Q: What are the sequences?

A: The target is a VRR-NUC domain protein: MIKQRNKKGLLEYYLADQPKATSKQKSRLEKYEQKDLNFHCKHQFPEHYDSCFHIVNESGKSGSAQYGAELNARGRKPGVPDWFVMVPIGKYHGLIVELKREYKKDGRPTPAEIIFMQRQESLGYKCIIAYGFRAALIAINDYLTDNID

The starting binder is an antibody Fv: VH: DVQLQESGPSLVKPSQTLSLTCSVTGDPRFILYWSWIRKFPGNRLEYMGYVDIFDDTDYNPSLKSRISITRDTSKNQYYLDLNSVTTEDTATYYCANGPHKYWGQGTLVTVSA VL: DIVLTQSPATLSVTPGNSVSLSCRASQSVENKLHWYQQKSHESPRLLIKFADRLLSGIPSRFSGSGSGTDFTLSINSVETEDFGMYFCQQRYNDPVTFGGGTKLEIK

Structure prediction before any mutation:
């Protein structure tokens, strides 16, 4: 597991065996990583599972511009990460996880996601970018055991 | 709370494989990866590597060609295999959780002809 | 590899006196420096994580300070149970490395 700060000052977790940027190998879609993360959080962190939330940012099945405008009017914001851990640990008020596909080449955080996470770190939250559910689970564990900084 | 206990042979011949078992008891919540660390004569500590709940491993590069860390979930056991040992591998071997907060009691392994 | 140099190698002290143990890193490890105690015939015991965070159950006479390359473990009014080995550890870069240790012994 690689645990490094990127050029934007945010902590990243990813498996060491990353394919080259030119590789034709594709990692599975983010929704499958989300399902596996939820499954493992329930089994590994049962005391905290009810404080772990996936934030649904999709427009739902309608996909209409009117429905999207309704969600924005109700407070949906750009760049909100997928996963929140509302458990204060040490200096931190909580953990915010941006869950990506396992291969870094298959998707990076958007500028809006980076700006959101940098703001939350300035407010006392810990933010991490996790490439795949295995990386995310290790990062959540490091946070919950007060072994992240 | 978690208890870790190392077991295995106390004497291994040069060129053989050193094989140790870490047995874990108690509440394993928040223990997602398990490490091996050794202490040489003269009090030098060396991190050897870990295995996690996904069977992903991280090995000290100095050992990468000789080390294997594996697990058996059904037994709550974690294993160290160190191939082609020499007398320089004589040490007390510890298993620990990933953050190195919980440690076993340690087991002295002597490599001698 | 990041080399951690602990000094002194041995420190003799009379119980009741205060001491400081040094750990110097070959490059910055930020605050990712941890301190362990190991008494004879025991496994290592984590005392301090992230340079200055005392673990629950560790006596308040222990404290840590420093960042970057220079770190100090302080023991205020040493007690007889404090004698033994003290190790620093960095978890900033792989591989994880330890210092050579400081032996705290009775004068």
């Amino acid at each position: 597991m690689i645990k490094q700060r990127n050029k934007k000052g945010l902590l990243e977790y990813y498996l060491a065996d990353q394919p080259k940027a030119t590789s034709k190998q594709k990692s599975r879609l983010e929704k499958y990583e989300q399902k596996d993360l939820n499954f493992h959080c329930k089994h590994q962190f049962p005391e905290h599972y009810d404080s772990c939330f996936h934030i649904v940012n999709e427009s739902g099945k309608s996909g209409s511009a009117q429905y999207g405008a309704e969600l924005n009017a109700r407070g949906r914001k750009p760049g909100v990460p997928d996963w929140f851990v509302m458990v204060p640990i040490g200096k931190y008020h909580g953990l915010i996880v941006e869950l990506k596909r396992e291969y870094k080449k298959d998707g990076r955080p958007t500028p809006a996601e980076i700006i959101f996470m940098q703001r939350q770190e300035s407010l006392g939250y810990k933010c991490i970018i996790a490439y795949g559910f295995r990386a995310a689970l290790i990062a959540i564990n490091d946070y919950l055991t007060d072994n992240i900084d | 709370d978690v208890q870790l206990q190392e077991s295995g042979p106390s004497l291994v011949k040069p060129s053989q494989t050193l094989s140790l078992t870490c047995s874990v008891t108690g509440d394993p919540r928040f223990i997602l990866y398990w490490s091996w660390i050794r202490k040489f004569p003269g009090n030098r500590l060396e991190y050897m590597g870990y295995v996690d709940i996904f069977d992903d491993t991280d090995y000290n590069p100095s050992l990468k060609s000789r080390i294997s860390i594996t697990r058996d979930t059904s037994k709550n056991q974690y294993y160290l295999d160190l191939n082609s040992v020499t007398t320089e591998d004589t040490a007390t071997y510890y298993c620990a959780n990933g953050p190195h907060k919980y440690w076993g009691q340690g087991t002295l392994v002597t490599v001698s002809a | 590899d990041i080399v951690l140099t602990q000094s002194p190698a041995t420190l003799s002290v009379t119980p009741g006196n205060s001491v400081s143990l040094s750990c110097r890193a070959s490059q910055s490890v930020e605050n990712k420096l941890h301190w362990y105690q190991q008494k004879s015939h025991e496994s290592p015991r984590l005392l301090i994580k992230f340079a200055d965070r005392l673990l629950s159950g560790i006596p308040s006479r222990f404290s840590g300070s420093g960042s970057g390359t220079d770190f100090t473990l302080s023991i205020n009014s040493v007690e007889t149970e404090d004698f033994g080995m003290y190790f620093c550890q960095q978890r900033y870069n792989d591989p994880v490395t330890f210092g050579g240790g400081t032996k705290l012994e009775i004068k």

Q: Where is the site?

A: It spans the target's helices around Q44 and I138, its N-terminus, and its acidic tail, D146 to D149. Numbering is sequential along each chain, and binder residues are marked heavy-chain or light-chain. Nothing here has been made or measured; structures and outcomes alike are computed.

Q: Would heavy-chain F30->S + L32->V with light-chain D94->E outcompete the starting design, our first reference? They respectively contact target F45, H48, L144 and T145; Q44, L137, I138 and N141; and, faintly, M1.

A: Yes, predictions favor it, making it the reference. Heavy-chain S30 hydrogen-bonds to N141 through its backbone, and V32 trades target L137 for F45. Smaller side chains may seat CDR-H1 better, though no mutation is isolated.

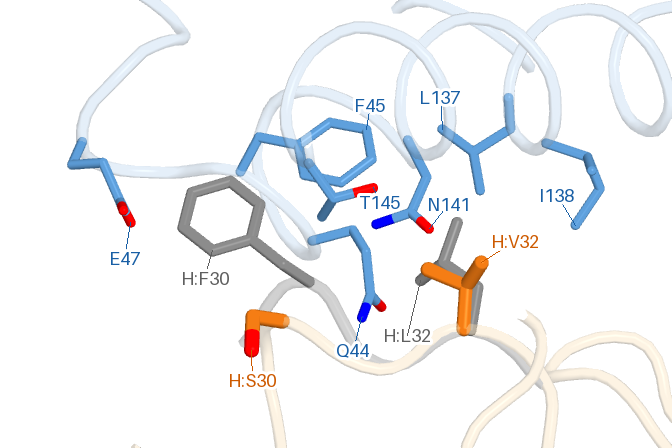
Heavy-chain L32->V + F30->S near Q44, F45 and N141, with old side chains gray, new ones orange and target residues blue. Only one of the repeated predictions is pictured each time, with dashes for its possible hydrogen bonds; the text follows the consensus of the predictions, so the two can differ.

Q: What would you expect from heavy-chain I31->Q + P99->S with light-chain N93->T? The first grazes Q44, the second rests on N147, and the third hydrogen-bonds to Q4.

A: Expect weaker binding, so the reference stays. The Q4 bond disappears and the N147 contact thins, either of which could be responsible.

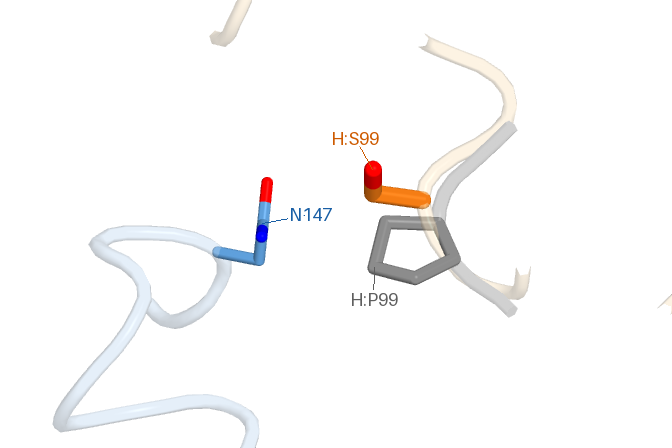
Heavy-chain P99->S beside target N147.

Q: Does heavy-chain V32->L + F54->Y with light-chain K49->E + F50->Y hold the target more firmly? The valine sits against F45 and I138, the first phenylalanine against H40, F133, R134 and L137, the lysine against D146, and the second phenylalanine against N147 to D149.

A: No, far less firmly in the prediction, and it is dropped. No reliable pose emerges. Glutamate facing D146 would turn attraction into repulsion, one possible cause.

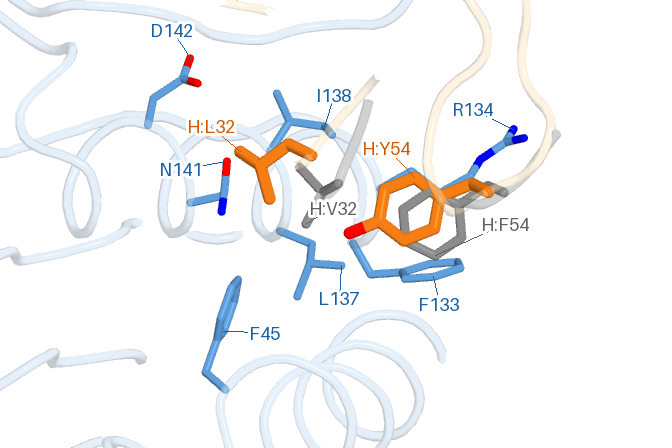
Heavy-chain F54->Y + V32->L overlaid on the earlier pose, near target F133, L137 and I138.

Q: Would heavy-chain I31->Q + D58->Y + P99->S with light-chain L55->E beat the reference? Only the isoleucine and proline touch the target, at Q44 and N147.

A: Yes, it is predicted to, and takes over. Heavy-chain Q31 makes a backbone hydrogen bond to Q44, and light-chain R91 bonds to N147. Two of these mutations also appeared in round two, so their partners seem to matter, although neither new one makes steady contact.

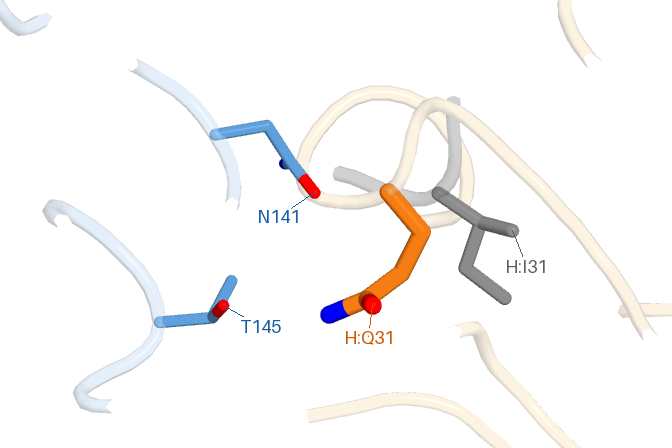
Heavy-chain I31->Q with target N141 and T145.

Q: What should heavy-chain F54->G with light-chain K49->R + F50->W do? These residues cover the F133 patch, pair with D146, and lie along the tail.

A: Expect much weaker binding; the reference stands. The pose shifts, glycine scarcely reaches the target, arginine loses D146, and tryptophan moves to T145 and D146. Removing the ring from the F133 patch plausibly removes an anchor.

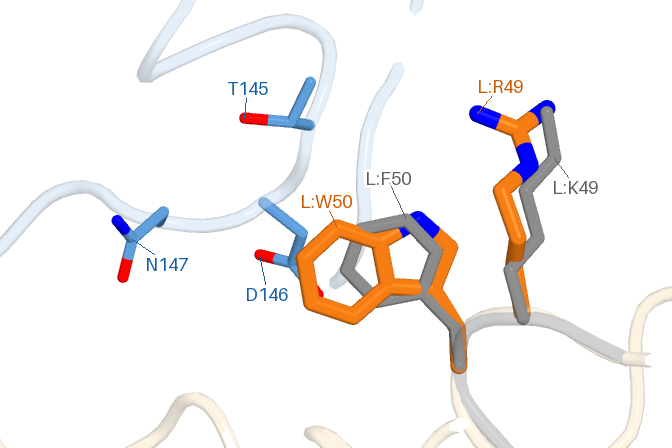
Light-chain F50->W + K49->R near target T145, D146 and N147, with the old binder overlaid on the new pose.

Q: Is the grip firmer with heavy-chain V32->M and light-chain R53->I + R91->Q? The valine sits between the helices, the first arginine salt-bridges D146 and D149, and the second bonds to N147.

A: No, it is predicted to be far looser and is set aside. The model cannot place it confidently. Losing two positive charges near an acidic tail is a likely cost.

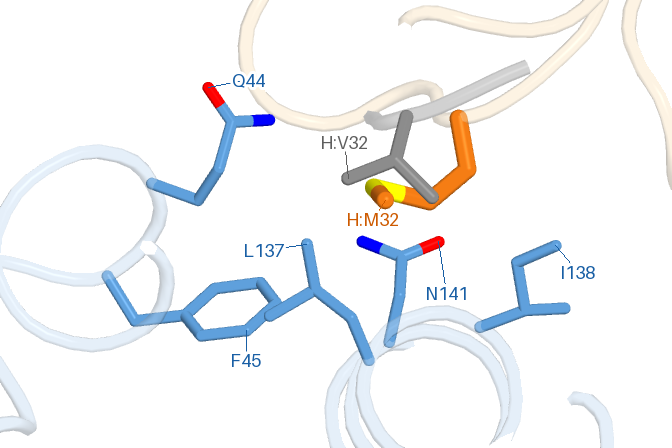
Heavy-chain V32->M among target Q44, F45, I138 and N141.

Q: Would heavy-chain D56->P with light-chain N31->K + F50->P + R91->M outcompete the reference? In order, they engage R134, D149, the tail and N147.

A: No, it would plausibly lose badly, so nothing carries forward. Its pose is uncertain. The R134 salt bridge cannot survive, and two prolines may distort the loops.

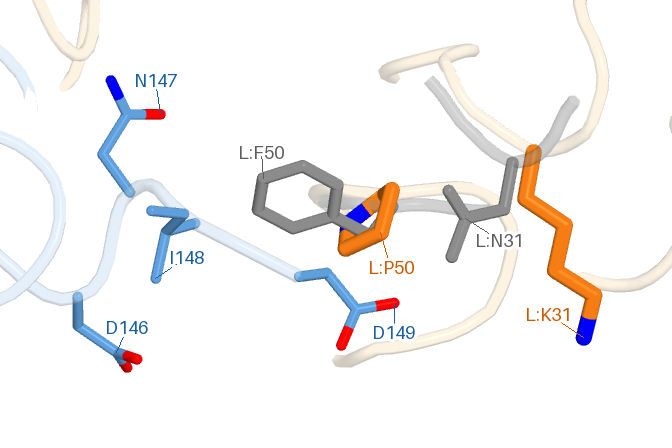
Light-chain F50->P + N31->K overlaid on the earlier pose, beside target D146 to D149.

Q: What would you expect from heavy-chain Y33->R + Y50->W + F54->W + S99->I? The first tyrosine touches K3, I138 and D142, the second bonds to M1's backbone, and the others meet the F133 patch and N147.

A: Expect far weaker binding, leaving the reference unchanged. There is no dependable pose, perhaps because the added bulk crowds the interface.

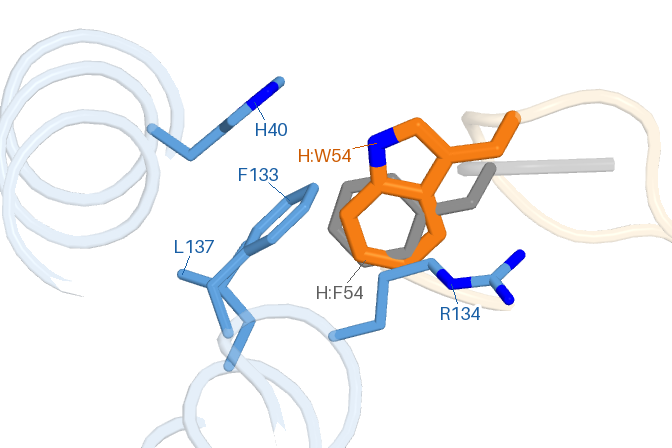
Heavy-chain F54->W against target H40, F133, R134 and L137.

Q: Does heavy-chain Y33->W with light-chain D52->S + R91->N + P95->N bind more firmly? The tyrosine hydrogen-bonds to K3 and D142, the arginine to N147, and the others lack steady contacts.

A: Yes, more firmly by prediction, and it becomes the reference. Tryptophan keeps the D142 bond, while light-chain K32 and E94 gain bonds to the backbone of target K3 and M1. Bonds to N147 and Q4 are lost, but a better hold on the N-terminal backbone may compensate.

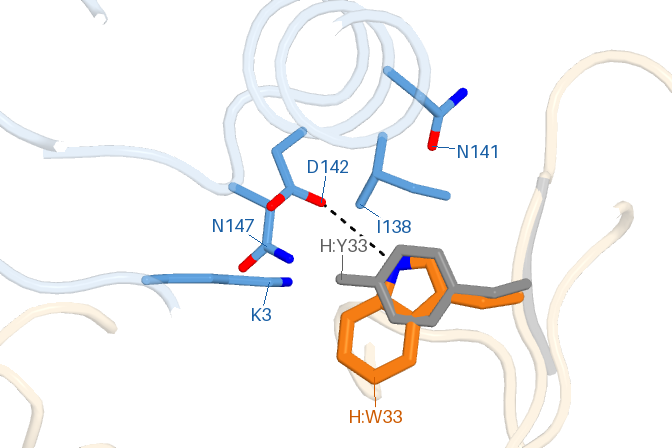
Heavy-chain Y33->W near target K3, I138 and D142.

Q: Would heavy-chain W33->V + Y50->Q + F54->E with light-chain K49->W win out? They currently engage D142, M1, the F133 patch and D146.

A: No, a heavy loss is predicted, and the reference remains. No convincing pose appears. Valine cannot replace the side-chain hydrogen bond, and glutamate probably suits the largely nonpolar patch poorly.

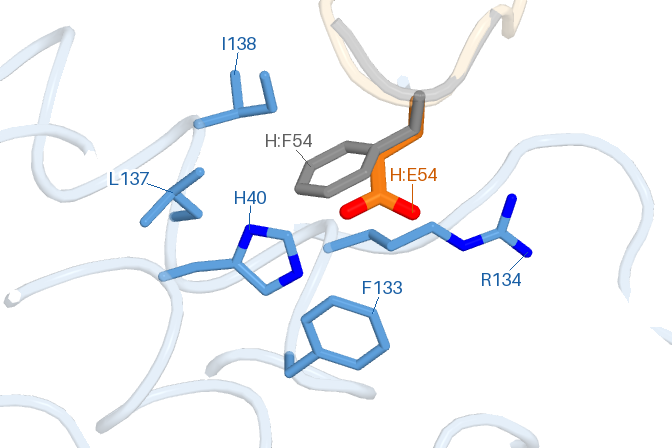
Heavy-chain F54->E overlaid on the earlier pose, near target F133, R134 and L137.

Q: What about heavy-chain V32->M + D52->W with light-chain K32->V + R53->Y? The first two both touch I138, the lysine bonds to K3's backbone, and the arginine holds D146 and D149.

A: Expect much weaker binding, so it is discarded. Its placement is unresolved; crowding at I138 and lost salt bridges are both candidate causes.

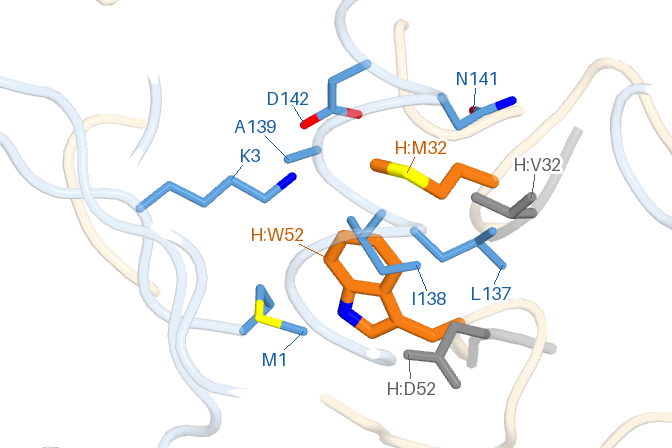
Heavy-chain V32->M + D52->W overlaid on the earlier pose, around target I138 and N141.

Q: Does heavy-chain D52->Y + I53->L + D56->W with light-chain R53->K tighten the hold? They contact I138, L137, R134 and the tail's aspartates, respectively.

A: No, the modelled hold is far weaker, and the reference stays. No trustworthy pose results. Lysine preserves the charge, but two aromatics replacing aspartates may not fit, and tryptophan cannot salt-bridge R134.

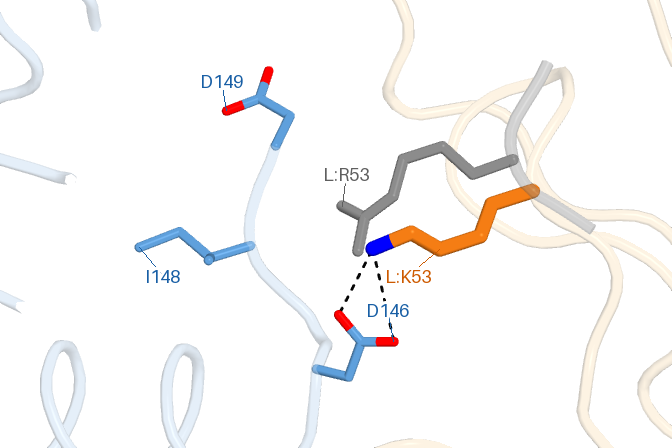
Light-chain R53->K beside target D146, I148 and D149.

Q: Would heavy-chain G98->H with light-chain N31->S + K32->Y outcompete the reference? The glycine brushes N147, while the others bond to D149 and K3's backbone.

A: No, plausibly it would lose, and it is not kept. Histidine bonds to N141 and T145, serine retains D149, and tyrosine bonds to R5. The K3 bond and heavy-chain I53's contact with L137 vanish, but the contacts do not clearly explain the decline.

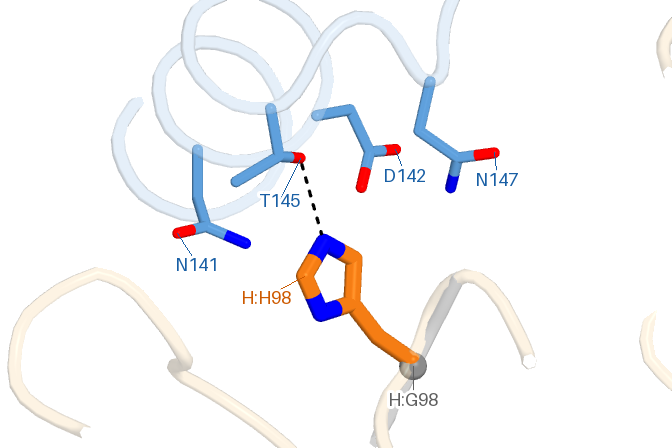
Heavy-chain G98->H near target N141, T145 and N147.

Q: What would you expect from heavy-chain S30->T + F54->Y + D56->G with light-chain F50->L? They meet N141, the F133 patch, R134 and the tail.

A: Expect far weaker binding, with the reference retained. The pose is again uncertain. Losing the R134 salt bridge and the ring along the tail could both contribute.

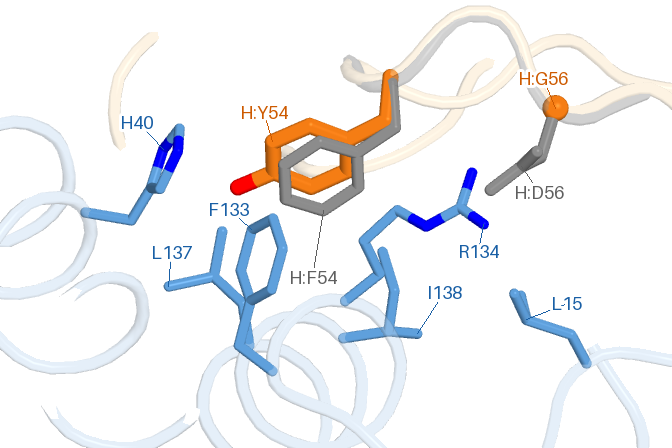
Heavy-chain F54->Y + D56->G overlaid on the earlier pose, near target F133 and R134.

Q: Which design is best overall?

A: Round nine's, which also carries the mutations of rounds one and four. It has a confident modelled interface and is predicted to bind far better than the start: VH: DVQLQESGPSLVKPSQTLSLTCSVTGDPRSQVWWSWIRKFPGNRLEYMGYVDIFDDTYYNPSLKSRISITRDTSKNQYYLDLNSVTTEDTATYYCANGSHKYWGQGTLVTVSA VL: DIVLTQSPATLSVTPGNSVSLSCRASQSVENKLHWYQQKSHESPRLLIKFASRLESGIPSRFSGSGSGTDFTLSINSVETEDFGMYFCQQNYNENVTFGGGTKLEIK

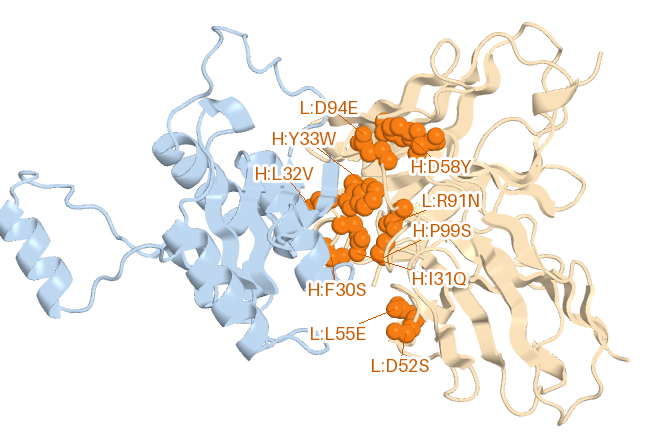
The final complex, target pale blue and binder pale orange, with changed side chains as orange spheres.

Q: What does this target want from a binder?

A: On the heavy chain, the predictions favor compact S30 and V32 near target N141, aromatic W33 bonding to D142, F54 on the F133 patch, and acidic D56 opposite R134. On the light chain, they favor basic K49 and R53 with aromatic F50 along the acidic tail, and polar K32 and E94 bonding to the N-terminal backbone.

They argue against enlarging heavy-chain V32 or D52, replacing heavy-chain F54 or D56, and altering light-chain K49, F50 or R53. Every variant doing so is predicted to be far worse, but mutations always come in groups, so no single one is proven responsible.